Side-chain chemistry of a minibinder against a bacterial phosphatase-like domain

A surface that mixes small hydrophobic side chains with carboxylates poses a chemical problem: a binder must cover the former without stripping water from the latter and leaving them unpaired. The site studied here combined valines and an alanine with acidic residues, a threonine and a histidine. It belonged to a bacterial protein annotated as a beta-lactamase hydrolase-like protein containing a phosphatase-like domain.

Target sequence: MIIRKLTPDLAVADQLTLDDLEAVKDAGYKAVVCNRPDEEGEPHAEAEAMAKKASLLGLEFRYLPVNGGNITDRDVEQHAAVLAEVPAPALTYCRSGTRCAKLWALAEAGKRDVTTLVETVDKAGLSIVDIAHRL

Starting minibinder, 75 residues: SEQEEVEKLMSPEERRKFQKVVRLLRRYERMAGTPGAEEMIKFLMALFKKDRKAFMTLLKIMIRYLEAKLKALAQ

A model of the two together, with the target as the first chain:
Amino acid sequence: MIIRKLTPDLAVADQLTLDDLEAVKDAGYKAVVCNRPDEEGEPHAEAEAMAKKASLLGLEFRYLPVNGGNITDRDVEQHAAVLAEVPAPALTYCRSGTRCAKLWALAEAGKRDVTTLVETVDKAGLSIVDIAHRL
Amino acid sequence: SEQEEVEKLMSPEERRKFQKVVRLLRRYERMAGTPGAEEMIKFLMALFKKDRKAFMTLLKIMIRYLEAKLKALAQ
């Protein structure tokens, strides 16, 4: 588990395990959002099991699967709405964290310039430069 | 061409980095089968006209990104 902060209220991470949720709670996060579909790639902890464990820990959990190869305007809208509803700070995760960072950047497009968005993610150790034309 | 005309406006350093990014984008498109190189090139030319500082910043990050992606494909 690698947590990468984007703003004071939002971090992104690679794939979490059930055990990772305790560390997420202990780090002070109030909500967890999963952007990785259960059926994607190699086996990983599924959203239902993650939601049950998060509930036991007092973490809000949201399952909002997104295809990283095709992030739509509707995906961005729904993701931004979920982040506005959940308590902060929130942690979002997918396979590597990249899709989560792209969702954040696309929601922030028009509010921040493209270099700010790309540099923020670059400094966090990921890259979204391949979608710079959408920002 | 439009690309050649925009390149004439660039400094030698800007042109060298832009031409490198253009080559890397096209190579990545061929090797990965991922379309979009020409769309990104058009975006970068538009960015150059709007904000040269932002243009150079993105070129530097894109070179690092594309070189890493091409290296991974070669392994």
């Amino acid at each position: 588990m690698i947590i990468r902060k984007l703003t004071p209220d939002l971090a992104v991470a690679d794939q979490l395990t059930l055990d990772d949720l305790e560390a997420v709670k202990d780090a002070g996060y109030k909500a967890v959002v999963c952007n990785r579909p259960d059926e994607e790639g190699e086996p990983h902890a599924e959203a239902e099991a993650m939601a049950k464990k998060a509930s036991l820990l007092g973490l809000e959990f949201r399952y909002l699967p997104v295809n990283g190869g095709n992030i739509t305007d509707r995906d961005v809208e729904q993701h931004a709405a979920v982040l506005a509803e959940v308590p902060a700070p929130a942690l979002t995760y997918c396979r590597s964290g990249t899709r989560c960072a792209k969702l954040w950047a696309l929601a922030e497009a028009g509010k921040r310039d493209v270099t700010t968005l790309v540099e923020t993610v670059d400094k966090a150790g990921l890259s979204i430069v391949d979608i710079a034309h959408r920002l | 061409s439009e690309q050649e005309e925009v390149e004439k406006l660039m400094s030698p350093e800007e042109r060298r980095k832009f031409q490198k990014v253009v080559r890397l984008l096209r190579r990545y498109e061929r090797m990965a089968g991922t379309p979009g190189a020409e769309e990104m090139i058009k975006f970068l030319m538009a960015l150059f006209k709007k904000d040269r500082k932002a243009f150079m910043t993105l070129l530097k990050i894109m070179i690092r990104y594309l070189e890493a992606k091409l290296k991974a494909l070669a392994q």

The binder faced this site with its third and fourth helices. Each variant was made from, and compared with, the best design so far, called the reference. All structures and binding effects were computational predictions, and none was measured experimentally.

(1) The first variant combined A54L and Y65F in helix 4. Binder A54 had grazed target T115, while Y65 lay against S127, V129 and D130. Relative to the reference, the pair was predicted to bind far worse. No reliable bound arrangement emerged, and the effects of added bulk and a lost hydroxyl could not be separated.

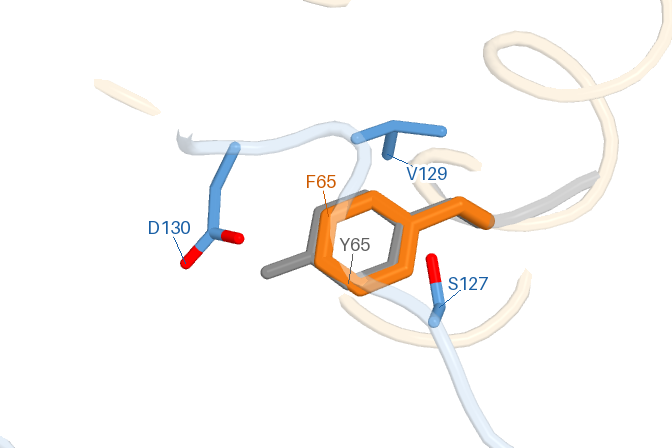
Y65F beside target S127, V129 and D130, with the old side chain gray, the new one orange and target residues blue. The close-ups each come from a single predicted structure, whose polar contacts are dashed; the text follows the consensus of the predictions, so the two can differ.

(2) E39S and F43Y altered helix 3, where E39 had touched target H133 and F43 had covered A132 and H133. In the predictions, this set fell far short of the reference. Binder S39 made no persistent contact, Y43 kept both partners, and L58 shifted from target T115 to V118 and A132. Either edit may have disturbed the fit around the histidine.

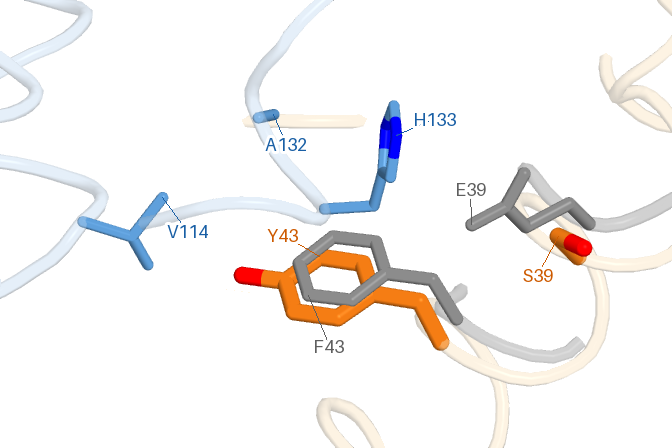
F43Y and E39S with target V114, A132 and H133.

(3) I61Q and Y65R replaced two helix 4 residues that had together covered target V118, D122, S127, V129 and D130. With both present, the binder's hold was expected to loosen greatly. The complex could not be modelled with confidence. Although polar side chains might suit the aspartates, they probably made poorer partners for the valines.

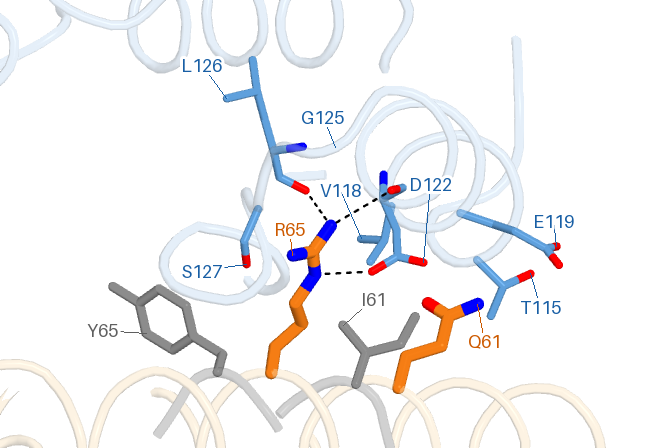
Y65R and I61Q with target residues including V118, E119, D122 and S127.

(4) F43E alone exchanged the ring on target A132 and H133 for a carboxylate. The edit sharply weakened predicted binding, leaving no dependable placement of the binder. A likely reason was that glutamate offered little nonpolar surface and was costly to bury.

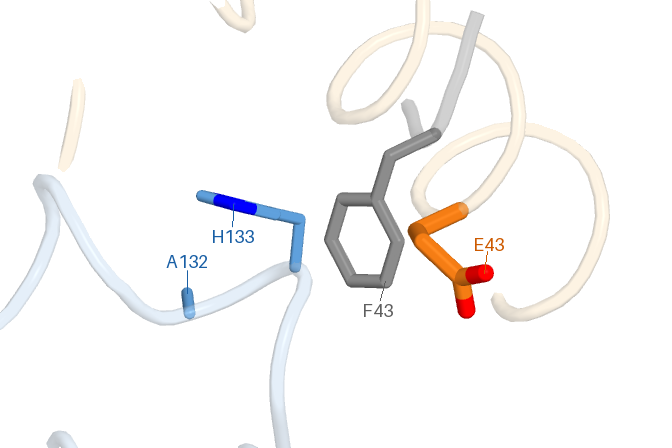
F43E with target A132 and H133.

(5) F43S put a small, neutral side chain in place of the same ring over target A132 and H133. Compared with the reference, it was computed to bind far worse, again without a convincing complex. Charge alone therefore seemed insufficient to explain the glutamate result, since both edits removed a large hydrophobic group.

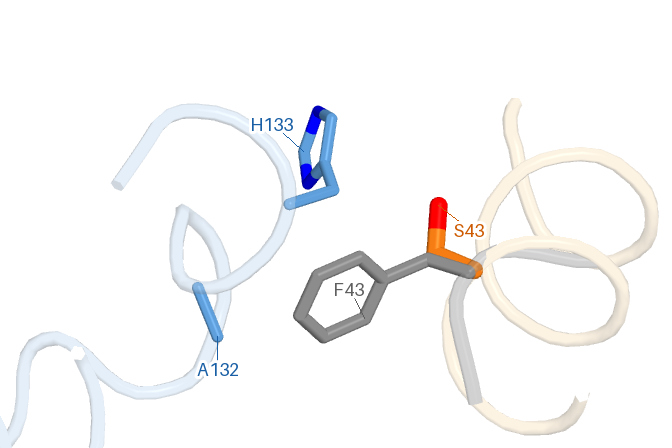
F43S, laid onto the earlier design's pose, with target A132 and H133.

(6) F43Y was paired with T57S in helix 4. The phenylalanine had contacted target A132 and H133, and the threonine T115 and E119. The modelled pair underperformed the reference by a wide margin, and its position on the target was uncertain. The tyrosine shared with variant 2 was a plausible cause, though the lost threonine methyl could have contributed.

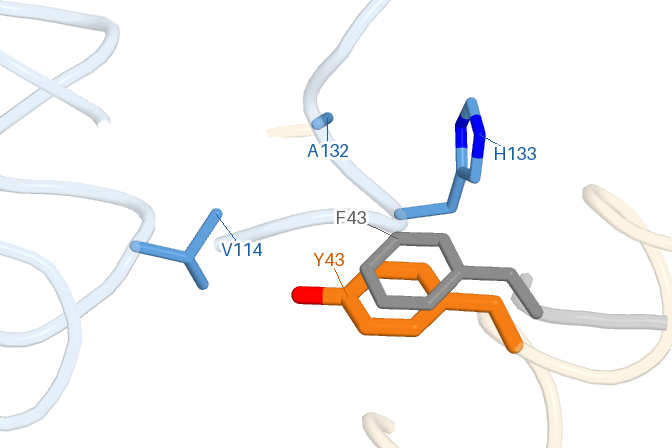
F43Y with target V114, A132 and H133.

(7) L47M changed a helix 3 residue that had made no lasting target contact. With methionine present, the binder's hold was predicted to tighten, and this variant became the reference. Binder M47 brushed target V114, while A54 settled against T115 and L58 reached V118. The longer, flexible side chain may have helped neighboring residues seat more closely.

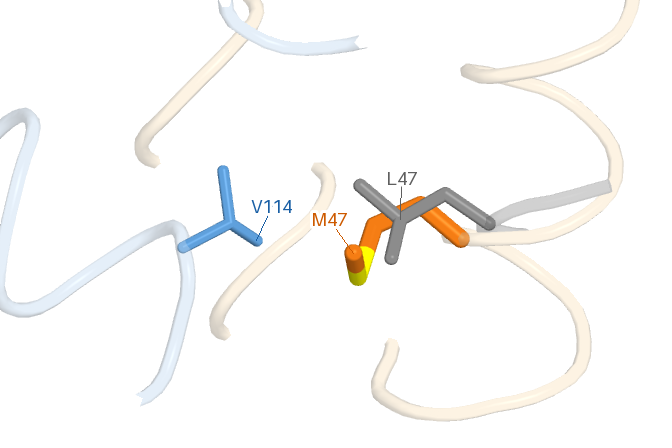
L47M with target V114.

(8) F43E recurred in the M47 background, where the ring touched target V114 as well as A132 and H133. The edit greatly weakened computed binding, and no trustworthy complex resulted. Methionine apparently could not compensate for losing the ring.

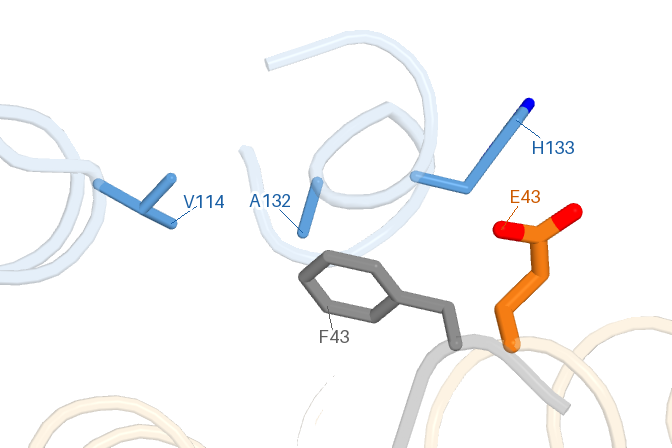
F43E with target V114, A132 and H133.

(9) I61L moved the branch point of the helix 4 side chain resting on target V118, D122 and V129. Relative to the reference, it was predicted to bind better and was carried forward. L61 touched those residues and E119 only lightly. Binder L58 gained target V114, while F43 lost V114 and A54 eased away from T115. These contacts did not explain the gain, though leucine's greater preference for helices may have contributed.

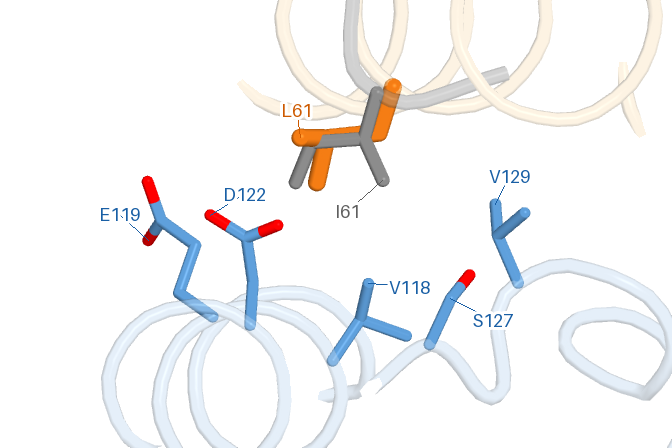
I61L with target V118, E119, D122, S127 and V129.

(10) R64L replaced the helix 4 arginine that formed a salt bridge with target D122. This variant underperformed the reference in the calculations, so arginine stayed. Leucine found no stable partner on the target, suggesting that the charge pair had been useful.

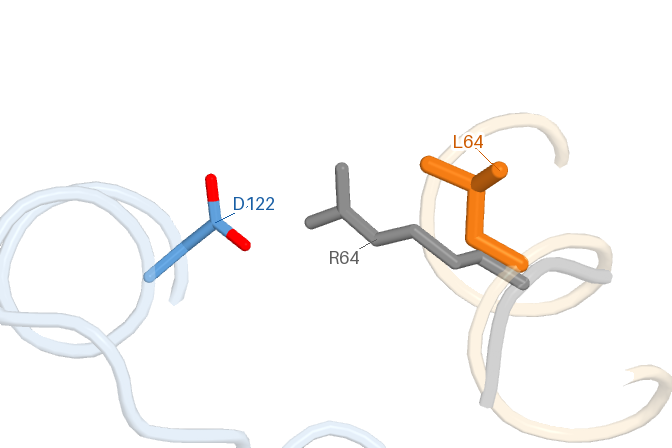
R64L with target D122.

(11) L61Y and M62L changed adjacent helix 4 residues. L61 had skimmed target V118, E119, D122 and V129, and M62 had rested on V129. With both edits, the hold was expected to tighten, and the pair entered the reference. Y61 pressed against all four partners and L62 retained V129. Binder L58 gained target T115, while T57 lost E119. The broad ring may have filled this partly polar patch better, but neither edit was tested alone.

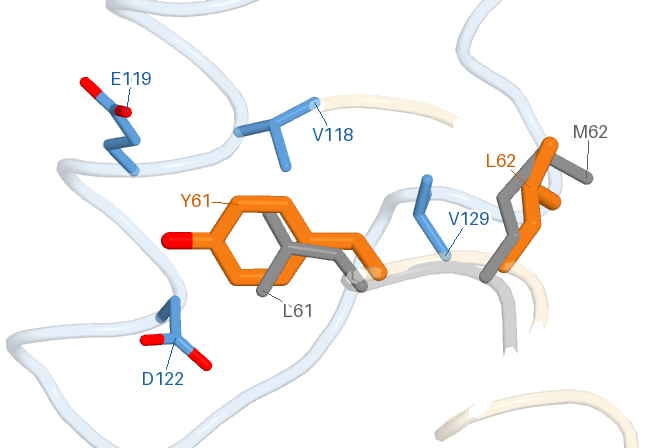
L61Y and M62L with target V118, E119, D122 and V129.

(12) M40L altered the helix 3 residue spanning target D130 and H133. The edit weakened predicted binding and was not kept. Leucine retained only H133, probably because its shorter, branched chain lacked methionine's reach.

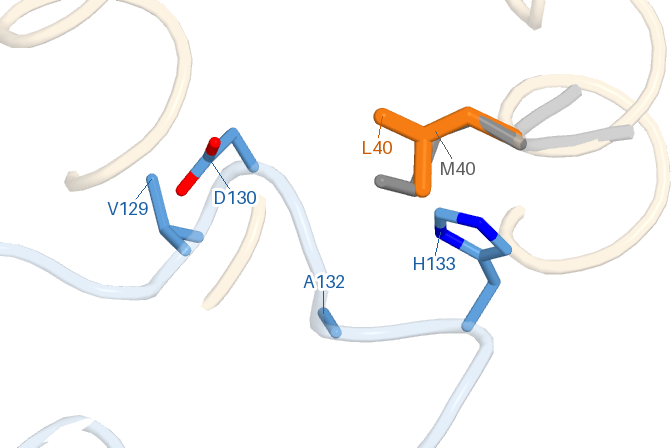
M40L with target V129, D130, A132 and H133.

(13) E39L made the helix 3 residue beside target H133 nonpolar. The variant was predicted to bind about as well as the reference, which stayed unchanged. Leucine also lay against H133, suggesting that this contact did not depend on a negative charge.

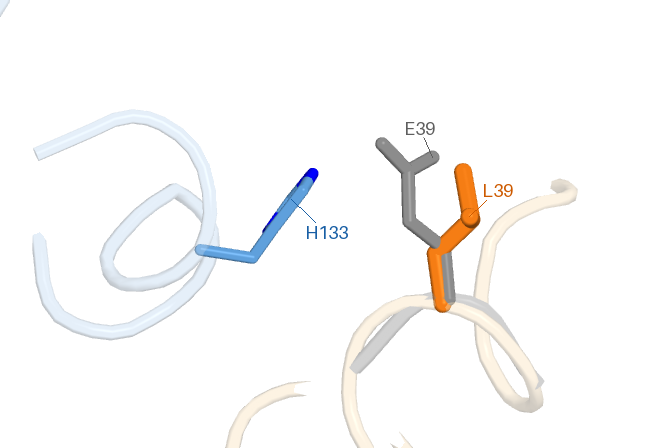
E39L with target H133.

(14) F43Y was combined with Y61I. Binder F43 had covered target A132 and H133, and Y61 had spanned V118, E119, D122 and V129. In the predictions, the set trailed far behind the reference. Y43 kept its partners and added a hydrogen bond to the A132 backbone, whereas I61 retained only the valines. Binder T57 regained target E119, and L58 traded V114 and T115 for V118. Reduced coverage at 61 or the cost of accommodating a hydroxyl at 43 may have outweighed the new bond.

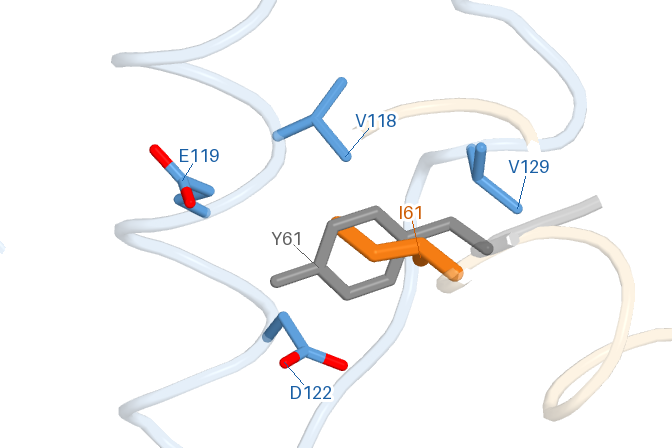
Y61I with target V118, E119, D122 and V129.

(15) A54K placed a long, positive side chain in helix 4, where alanine had lightly touched target T115. With lysine present, the modelled hold stayed about the same, and alanine was retained. K54 lay against target D113 and T115 and formed a salt bridge with D113. The costs of ordering and partly dehydrating lysine may have offset these contacts.

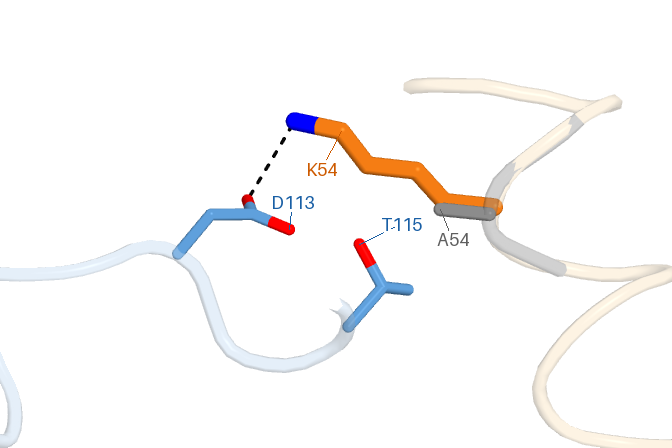
A54K with target D113 and T115.

(16) L58M changed the helix 4 leucine seated on target V114 and T115. The edit weakened computed binding, and the reference stood. M58 contacted V114, V118 and V129, and binder F43 gained V114, but neither M58 nor T57 kept T115. The added valine contacts seemingly did not make up for the altered seating.

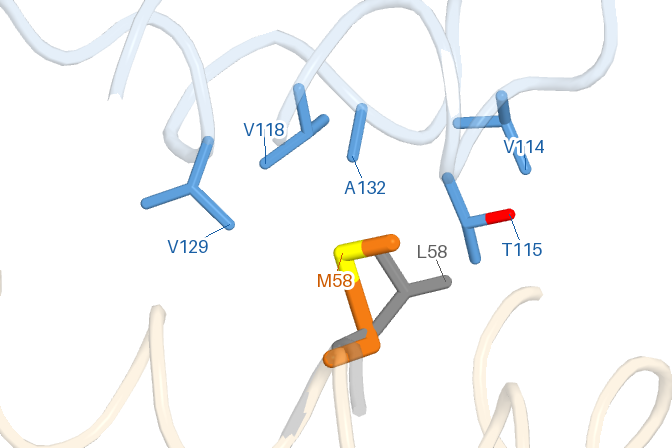
L58M with target V114, T115, V118, V129 and A132.

The best design was variant 11, which differed from the start by L47M, I61Y and M62L. It was predicted to bind far better than the starting design, with a confidently modelled interface.

Final sequence: SEQEEVEKLMSPEERRKFQKVVRLLRRYERMAGTPGAEEMIKFLMAMFKKDRKAFMTLLKYLIRYLEAKLKALAQ

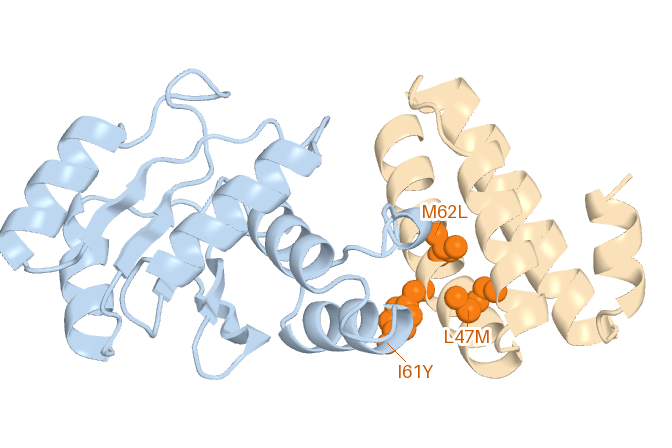
The final complex, with the target pale blue, the binder pale orange and side chains that differ from the start as orange spheres.

On binder helix 3, the predictions favored phenylalanine at 43 over target A132 and H133, methionine at 40 reaching D130 and H133, and methionine at 47 near V114. On helix 4, they favored leucine at 58 against target V114 and T115, and arginine at 64 paired with D122. Leucine was preferred to isoleucine at 61, and tyrosine there together with leucine at 62 did better still around target V118 and V129. Binder T57 and Y65 completed the interface, although their separate contributions were untested. Position 39 tolerated leucine, and position 54 lysine.

The predictions disfavored acidic or small polar residues at 43, leucine at 40 or 64, and methionine at 58. Every variant containing F43Y or replacing Y65 also fared far worse, though always alongside another edit. Overall, they favored well-fitted hydrophobic and aromatic side chains supported by the D122 salt bridge, while an additional polar bond did not guarantee a gain.